Recognition of a PqqD family protein by a helical minibinder

A phenylalanine on a strand of the target, a PqqD family protein from Paludibacteraceae bacterium, offers its ring to two helices of an 80-residue binder. No experimental measurements enter this account; all structures and effects are predicted.

Target sequence: MKIRIKSDIALSKTGFVFNPQTGESFSLNPMGSEIFCLLRDGFSTEEVVKIITDRFDVSAHSFSTDLDDFVAMLRRYELTDEA

Starting binder: SEFMDLLEVVGKKGHIDLMKAFAEFLKRKLEEGLVPEKEIEAANQYISVVEAYERGEISEEEAKRKAKQIFEDYLKRVSN

Predicted starting complex, target first:
Amino acid sequence: MKIRIKSDIALSKTGFVFNPQTGESFSLNPMGSEIFCLLRDGFSTEEVVKIITDRFDVSAHSFSTDLDDFVAMLRRYELTDEA
Amino acid sequence: SEFMDLLEVVGKKGHIDLMKAFAEFLKRKLEEGLVPEKEIEAANQYISVVEAYERGEISEEEAKRKAKQIFEDYLKRVSN
């Protein structure tokens, strides 16, 4: 599944996110920033799971659950466009 | 901090609607006392640039250029 992140969302190198539509900011940890960048670059959620589990010693099942929660968070903060 | 890190990204993206929203965000954070003292000057400079654009005193392109310069000037001050 591909997630479309709105083109006007600001992400800093240190993980701060600003959404101009809501006027709110929050921060991502380094893993969250990496996932955000991968999704913004057009990788599917399936591709992100493979990339992350190839690079880190984590199970695909455990990470897939974390990624689903991350995507739900992006939707709650209104950071995504529906495909 | 958060404010200067985000100012850098906003200036580089150059979307005027994003710049206007960030100016309102900075205004709120300044009013709440949440902007570190050494960042206040840059935050106010940025707000003034956006307000000048909104009053029609400068073009969109000039506002973008000035916003980028504000961050670069801030970096020079804190790196010395």
């Amino acid at each position: 599944m591909k997630i479309r992140i709105k083109s006007d969302i600001a992400l800093s190198k240190t993980g701060f996110v600003f959404n101009p539509q809501t006027g709110e900011s929050f921060s991502l940890n380094p893993m969250g920033s990496e996932i955000f960048c991968l999704l913004r670059d057009g990788f599917s959620t399936e591709e992100v799971v493979k990339i992350i589990t190839d690079r880190f010693d984590v199970s695909a099942h455990s990470f897939s659950t974390d990624l689903d929660d991350f995507v739900a968070m992006l939707r709650r903060y209104e950071l995504t466009d529906e495909a | 901090s958060e404010f200067m890190d985000l100012l850098e990204v906003v200036g580089k993206k150059g979307h005027i609607d994003l710049m206007k929203a960030f100016a309102e965000f900075l205004k709120r954070k300044l009013e709440e006392g949440l902007v570190p003292e050494k960042e206040i000057e840059a935050a106010n400079q940025y707000i003034s640039v956006v307000e000048a654009y909104e009053r029609g005193e400068i073009s969109e392109e000039e506002a973008k250029r000035k916003a980028k310069q504000i961050f670069e000037d801030y970096l020079k001050r804190v790196s010395n």

That ring is target F18, met by binder L6, L18, A21, F22 and F25. The binder's first helix also runs past target F16 and the stretch from A10 to T14. Each mutant is made from, and compared with, the working design, meaning the best so far. Substitutions always refer to the binder.

1. For the K13->M mutant, binding to the target probably improves. In the first helix, binder K13 hydrogen-bonds to the backbone of target S7 and rests on target A10. Methionine gives up that bond and lies against target D8 and A10, while binder V9 loses touch with A10. An uncharged chain may be easier to bury here. M13 enters the working design.

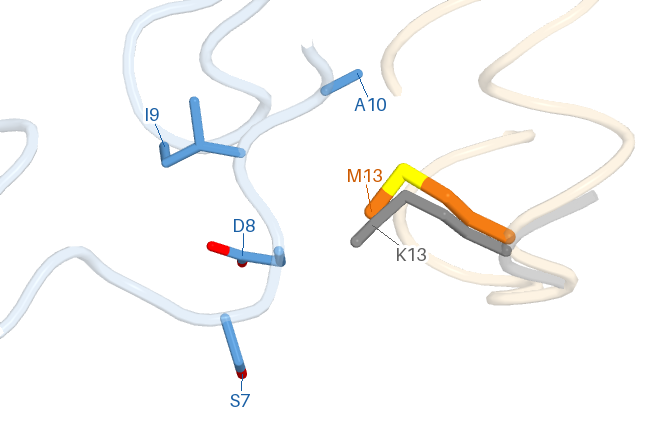
K13->M beside target S7, D8, I9 and A10, with the old side chain gray, the new one orange and target residues blue. These views use one predicted model apiece and draw its polar contacts as dashes; the text counts only contacts that most of the models share.

2. Bottom line on V9->L: much poorer predicted binding. Binder V9, in the first helix, sits against target L11 and S12, whereas the mutant cannot be placed reliably on the target. Leucine may be too long for this close approach to the strand. V9 stays.

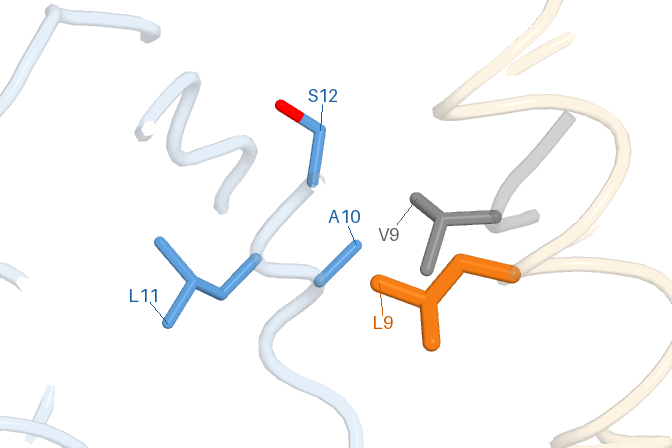
V9->L beside target A10, L11 and S12.

3. The G11->L mutant is predicted to be better able to bind the target. Neither residue makes lasting contact with the target, although binder V9 regains target A10. Leucine favors helices more than glycine does, so it may steady the first helix. The working design takes L11.

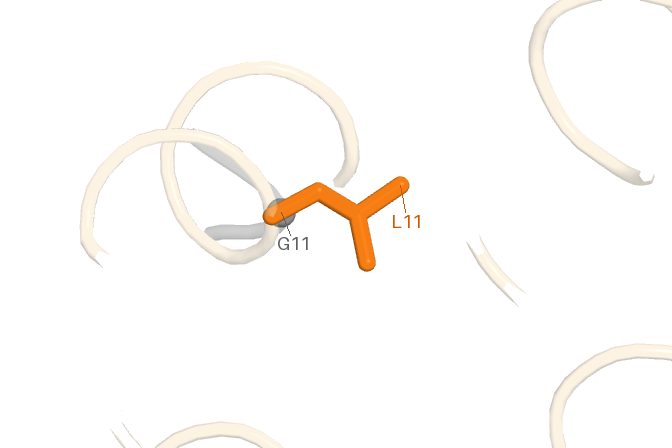
G11->L, with no target residue near enough to be drawn.

4. Here is the takeaway for E2->W, F22->L and F25->W together: modelled binding deteriorates sharply. Binder E2, at the start of the first helix, lies on target F16 and hydrogen-bonds to target S25. In the second helix, binder F22 and F25 both meet target F18. No dependable complex emerges, and the blame cannot be divided among the substitutions. None is kept.

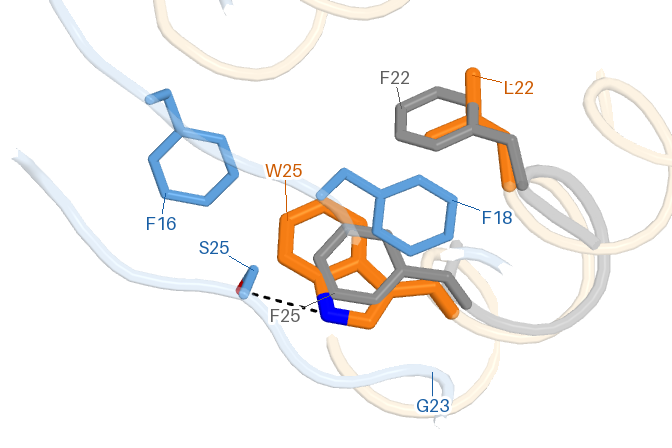
F25->W and F22->L beside target F16, F18, G23 and S25.

5. In silico, V9->A should leave affinity about the same. Valine touches target A10, L11 and S12; alanine keeps only S12, while binder M13 picks up target I9. The position seems to accept a smaller side chain more readily than a longer one. With no clear gain, V9 remains.

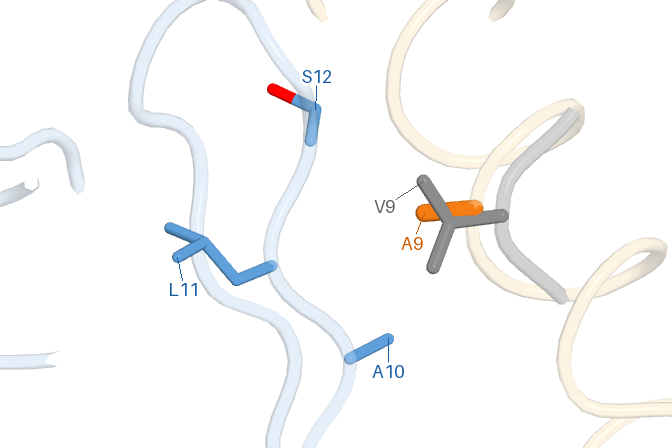
V9->A beside target A10, L11 and S12.

6. For the E2->D mutant, binding probably deteriorates severely. Aspartate keeps the charge but is a methylene shorter. It only grazes target F16 and loses the bond to target S25, and binder L6 loses a contact with target V17. Negative charge alone appears insufficient here. E2 is retained.

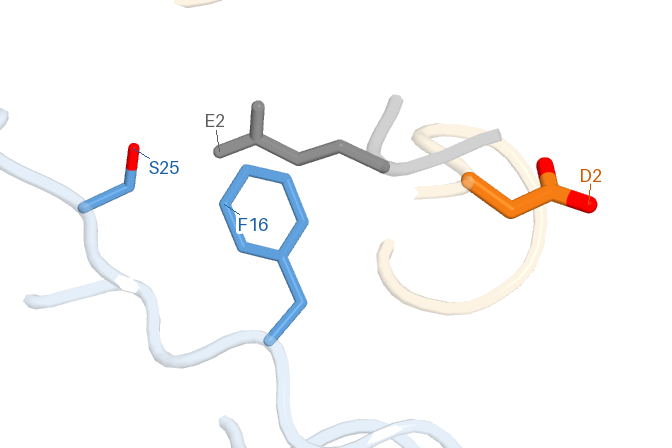
E2->D beside target F16 and S25.

7. Bottom line on E2->V, M13->A and F22->K: far poorer computed binding. The original residues cover target F16, the D8 and A10 patch, and F18, respectively; the mutant has no trustworthy binding geometry. Trimming the methionine or bringing a charge beside F18 could each be costly, but neither is tested alone. The set is dropped.

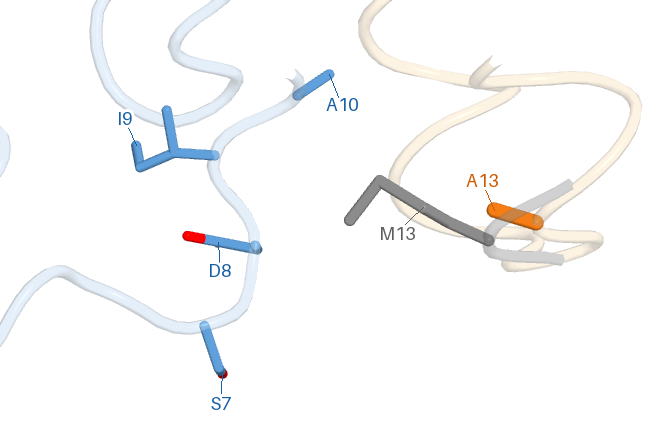
M13->A beside target S7, D8, I9 and A10, with the mutant laid onto the earlier design's pose.

8. The A21->F mutant is expected to be less able to bind the target. From the second helix, phenylalanine meets target F18 and P20, just as alanine does. The unchanged partners do not explain the loss, though the ring may crowd a space suited to a methyl group. A21 stays.

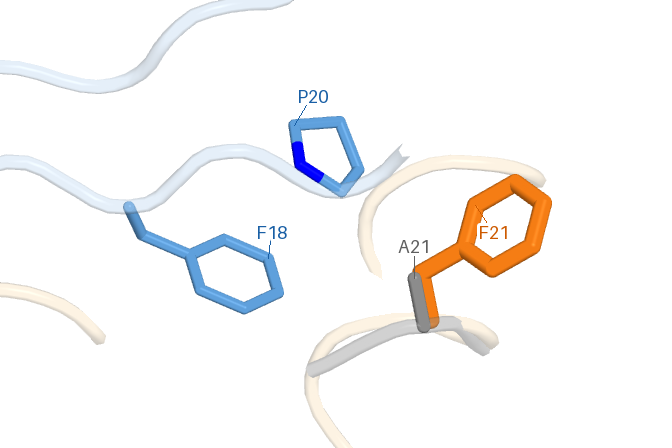
A21->F beside target F18 and P20.

9. The takeaway for E2->D, D5->N and V10->T: predicted binding falls steeply. In the first helix, binder D5 hydrogen-bonds to target T14, and binder V10 brushes target A10. The mutant finds no convincing placement. Since E2->D is very damaging alone, little can be learned about the other substitutions. None is adopted.

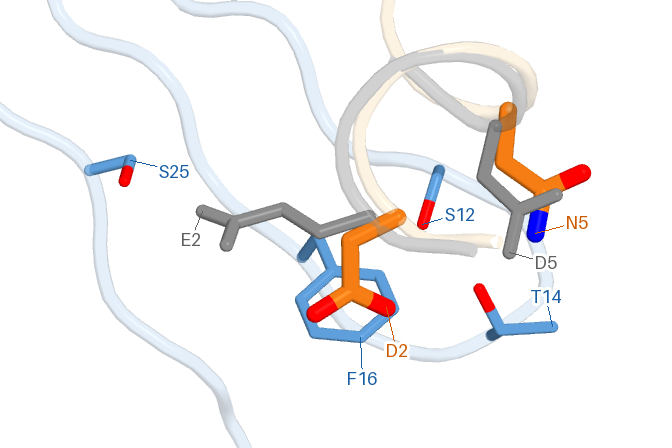
E2->D and D5->N beside target S12, T14, F16 and S25, with the mutant laid onto the earlier design's pose.

10. In silico, L18->Y should lower affinity greatly. Binder L18, in the second helix, nestles against target F18 and P20. Tyrosine keeps P20 but trades F18 for target D8, suggesting that its long, rigid side chain cannot occupy the leucine's niche. L18 is kept.

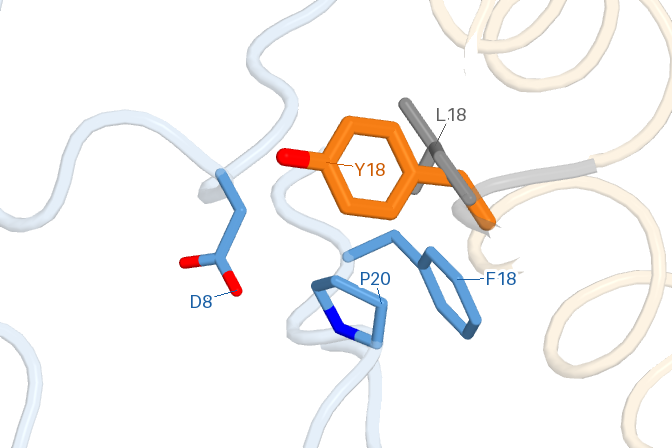
L18->Y beside target D8, F18 and P20.

11. For the E2->W mutant, binding probably weakens substantially. Tryptophan still lies on target F16, but the bond to target S25 disappears, as does the contact of binder L6 with target V17. Its bulk may disturb the seating of the helix. This substitution alone could account for mutant 4, and it is discarded.

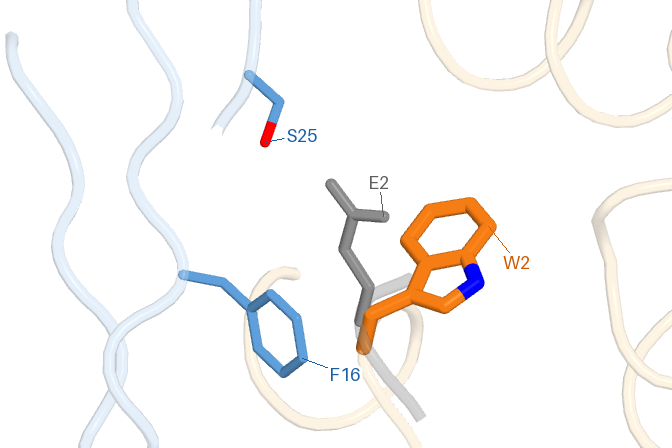
E2->W beside target F16 and S25.

12. Bottom line on E2->K, F22->M and F25->H: much poorer modelled binding. Lysine preserves glutamate's contacts with target F16 and S25. Methionine and histidine both still meet target F18, and histidine adds hydrogen bonds to target S25 and the backbone of target G23. The contacts do not explain the loss; charge reversal or a less hydrophobic cover for F18 might. The working design stands.

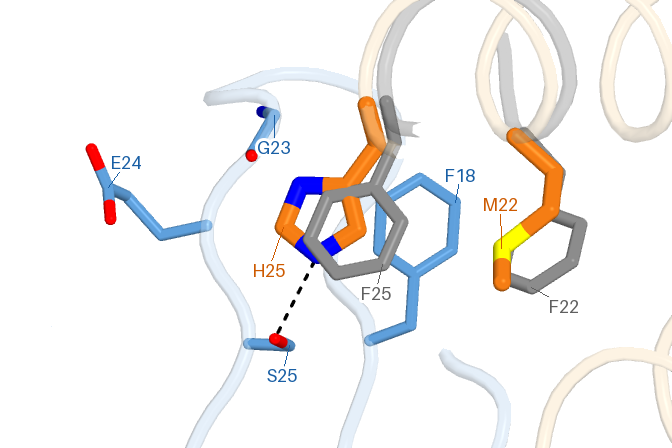
F25->H and F22->M beside target F18, G23, E24 and S25.

13. The E2->L mutant is predicted to be far less able to bind the target. Leucine rests on target F16, and binder D5 gains contact with that ring, but the bond to target S25 is gone. Hydrophobic contact with F16 is apparently not enough by itself. E2 remains.

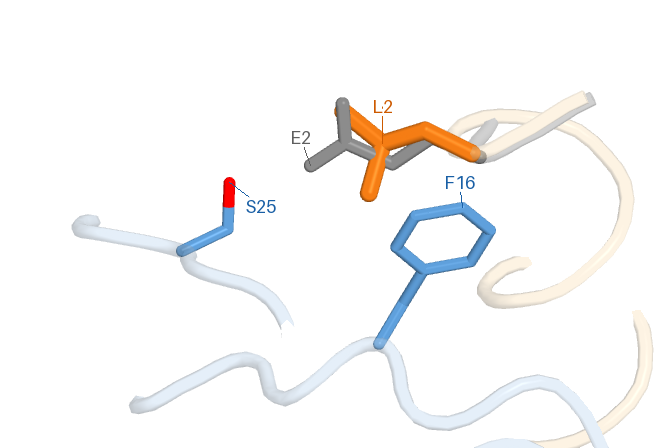
E2->L beside target F16 and S25.

14. The takeaway for E2->R, V9->I and L18->I: computed binding deteriorates heavily. Arginine keeps target F16 without bonding to S25, I9 of the binder retains only target A10, and I18 trades target F18 for D8. Elsewhere, binder F3 gains target F16, binder L6 exchanges target V17 for A10, and binder A21 leaves target F18. This suggests a shifted interface, with no single cause isolated. All are set aside.

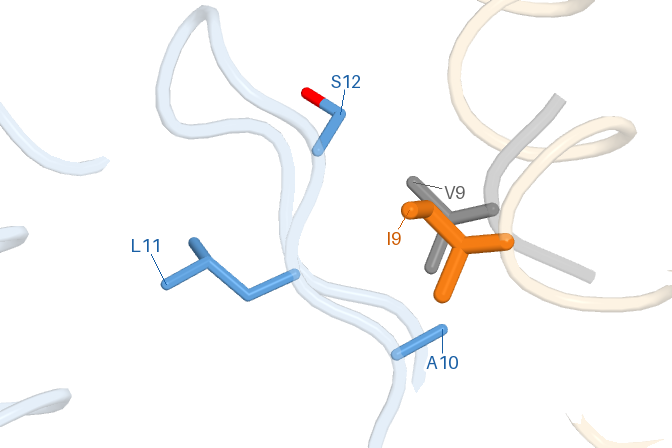
V9->I beside target A10, L11 and S12.

15. In silico, F3->L should not appreciably alter affinity. Neither side chain at this first-helix position engages the target consistently, which probably explains the tolerance. The working design keeps F3.

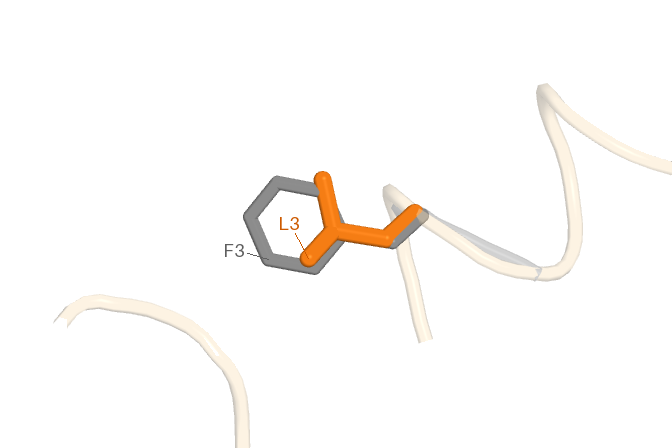
F3->L, with no target residue within drawing range.

16. For the mutant combining L6->Q, F22->Y and F25->L, binding probably declines drastically. Binder L6 spans target F16, V17 and F18, and both phenylalanines help enclose F18. No reliable complex is obtained. An amide and a hydroxyl may be unwelcome in this nonpolar cluster, though the individual effects are unknown. The substitutions are not retained.

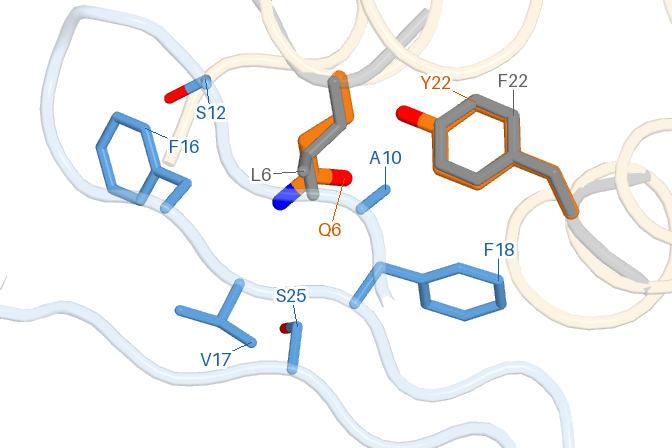
L6->Q and F22->Y beside target A10, S12, F16, V17, F18 and S25, with the mutant laid onto the earlier design's pose.

17. Bottom line on E2->P, H15->K and V35->I: improved predicted binding. Proline lies on target F16 without bonding to S25, so that bond is dispensable in this combination. In the loop after the first helix, K15 hydrogen-bonds to the backbone of target S7, where histidine had no regular partner. Loop position 35 has no steady target contact before or after. Proline often suits a helix's first turn, and lysine may add an anchor, but neither can be credited separately. All three are kept.

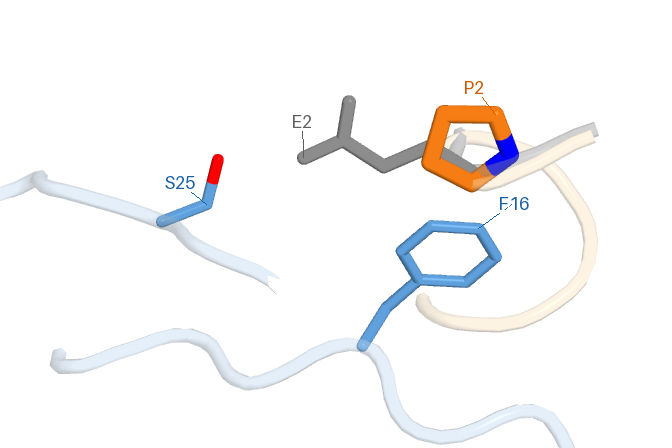
E2->P beside target F16 and S25.

Mutant 17 is the best design overall. It carries E2->P, G11->L, K13->M, H15->K and V35->I, has a confidently modelled interface, and is predicted to bind far better than the starting binder.

Final binder: SPFMDLLEVVLKMGKIDLMKAFAEFLKRKLEEGLIPEKEIEAANQYISVVEAYERGEISEEEAKRKAKQIFEDYLKRVSN

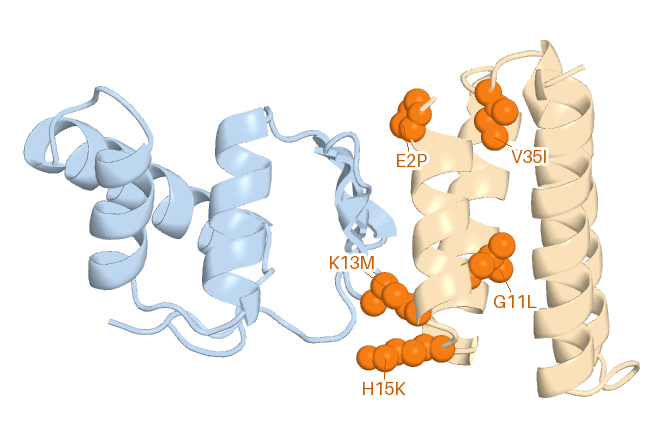
The final complex, with the target pale blue, the binder pale orange and side chains that differ from the start as orange spheres.

The predictions favor a close-fitting nonpolar cover for target F16, F18 and P20: leucines at binder positions 6 and 18, alanine at 21, and phenylalanines at 22 and 25, although 6, 22 and 25 are varied only in combinations. Along target D8 to S12, they favor valine or alanine at binder position 9 and methionine at 13, with leucine at 11 probably supporting the helix. Binder position 2, against target F16, does well with glutamate, or with proline in the company of K15 and I35.

At the edges, binder D5 hydrogen-bonds to target T14, and binder K15 and R28 to the backbones of target S7 and G23. Binder K12 remains near the like charge of target K13, a possible repulsion left untested. The predictions argue against leucine at binder position 9, tyrosine at 18, phenylalanine at 21, and aspartate, leucine or tryptophan at 2. On this surface, fit appears to matter more than added bulk or extra hydrogen bonds.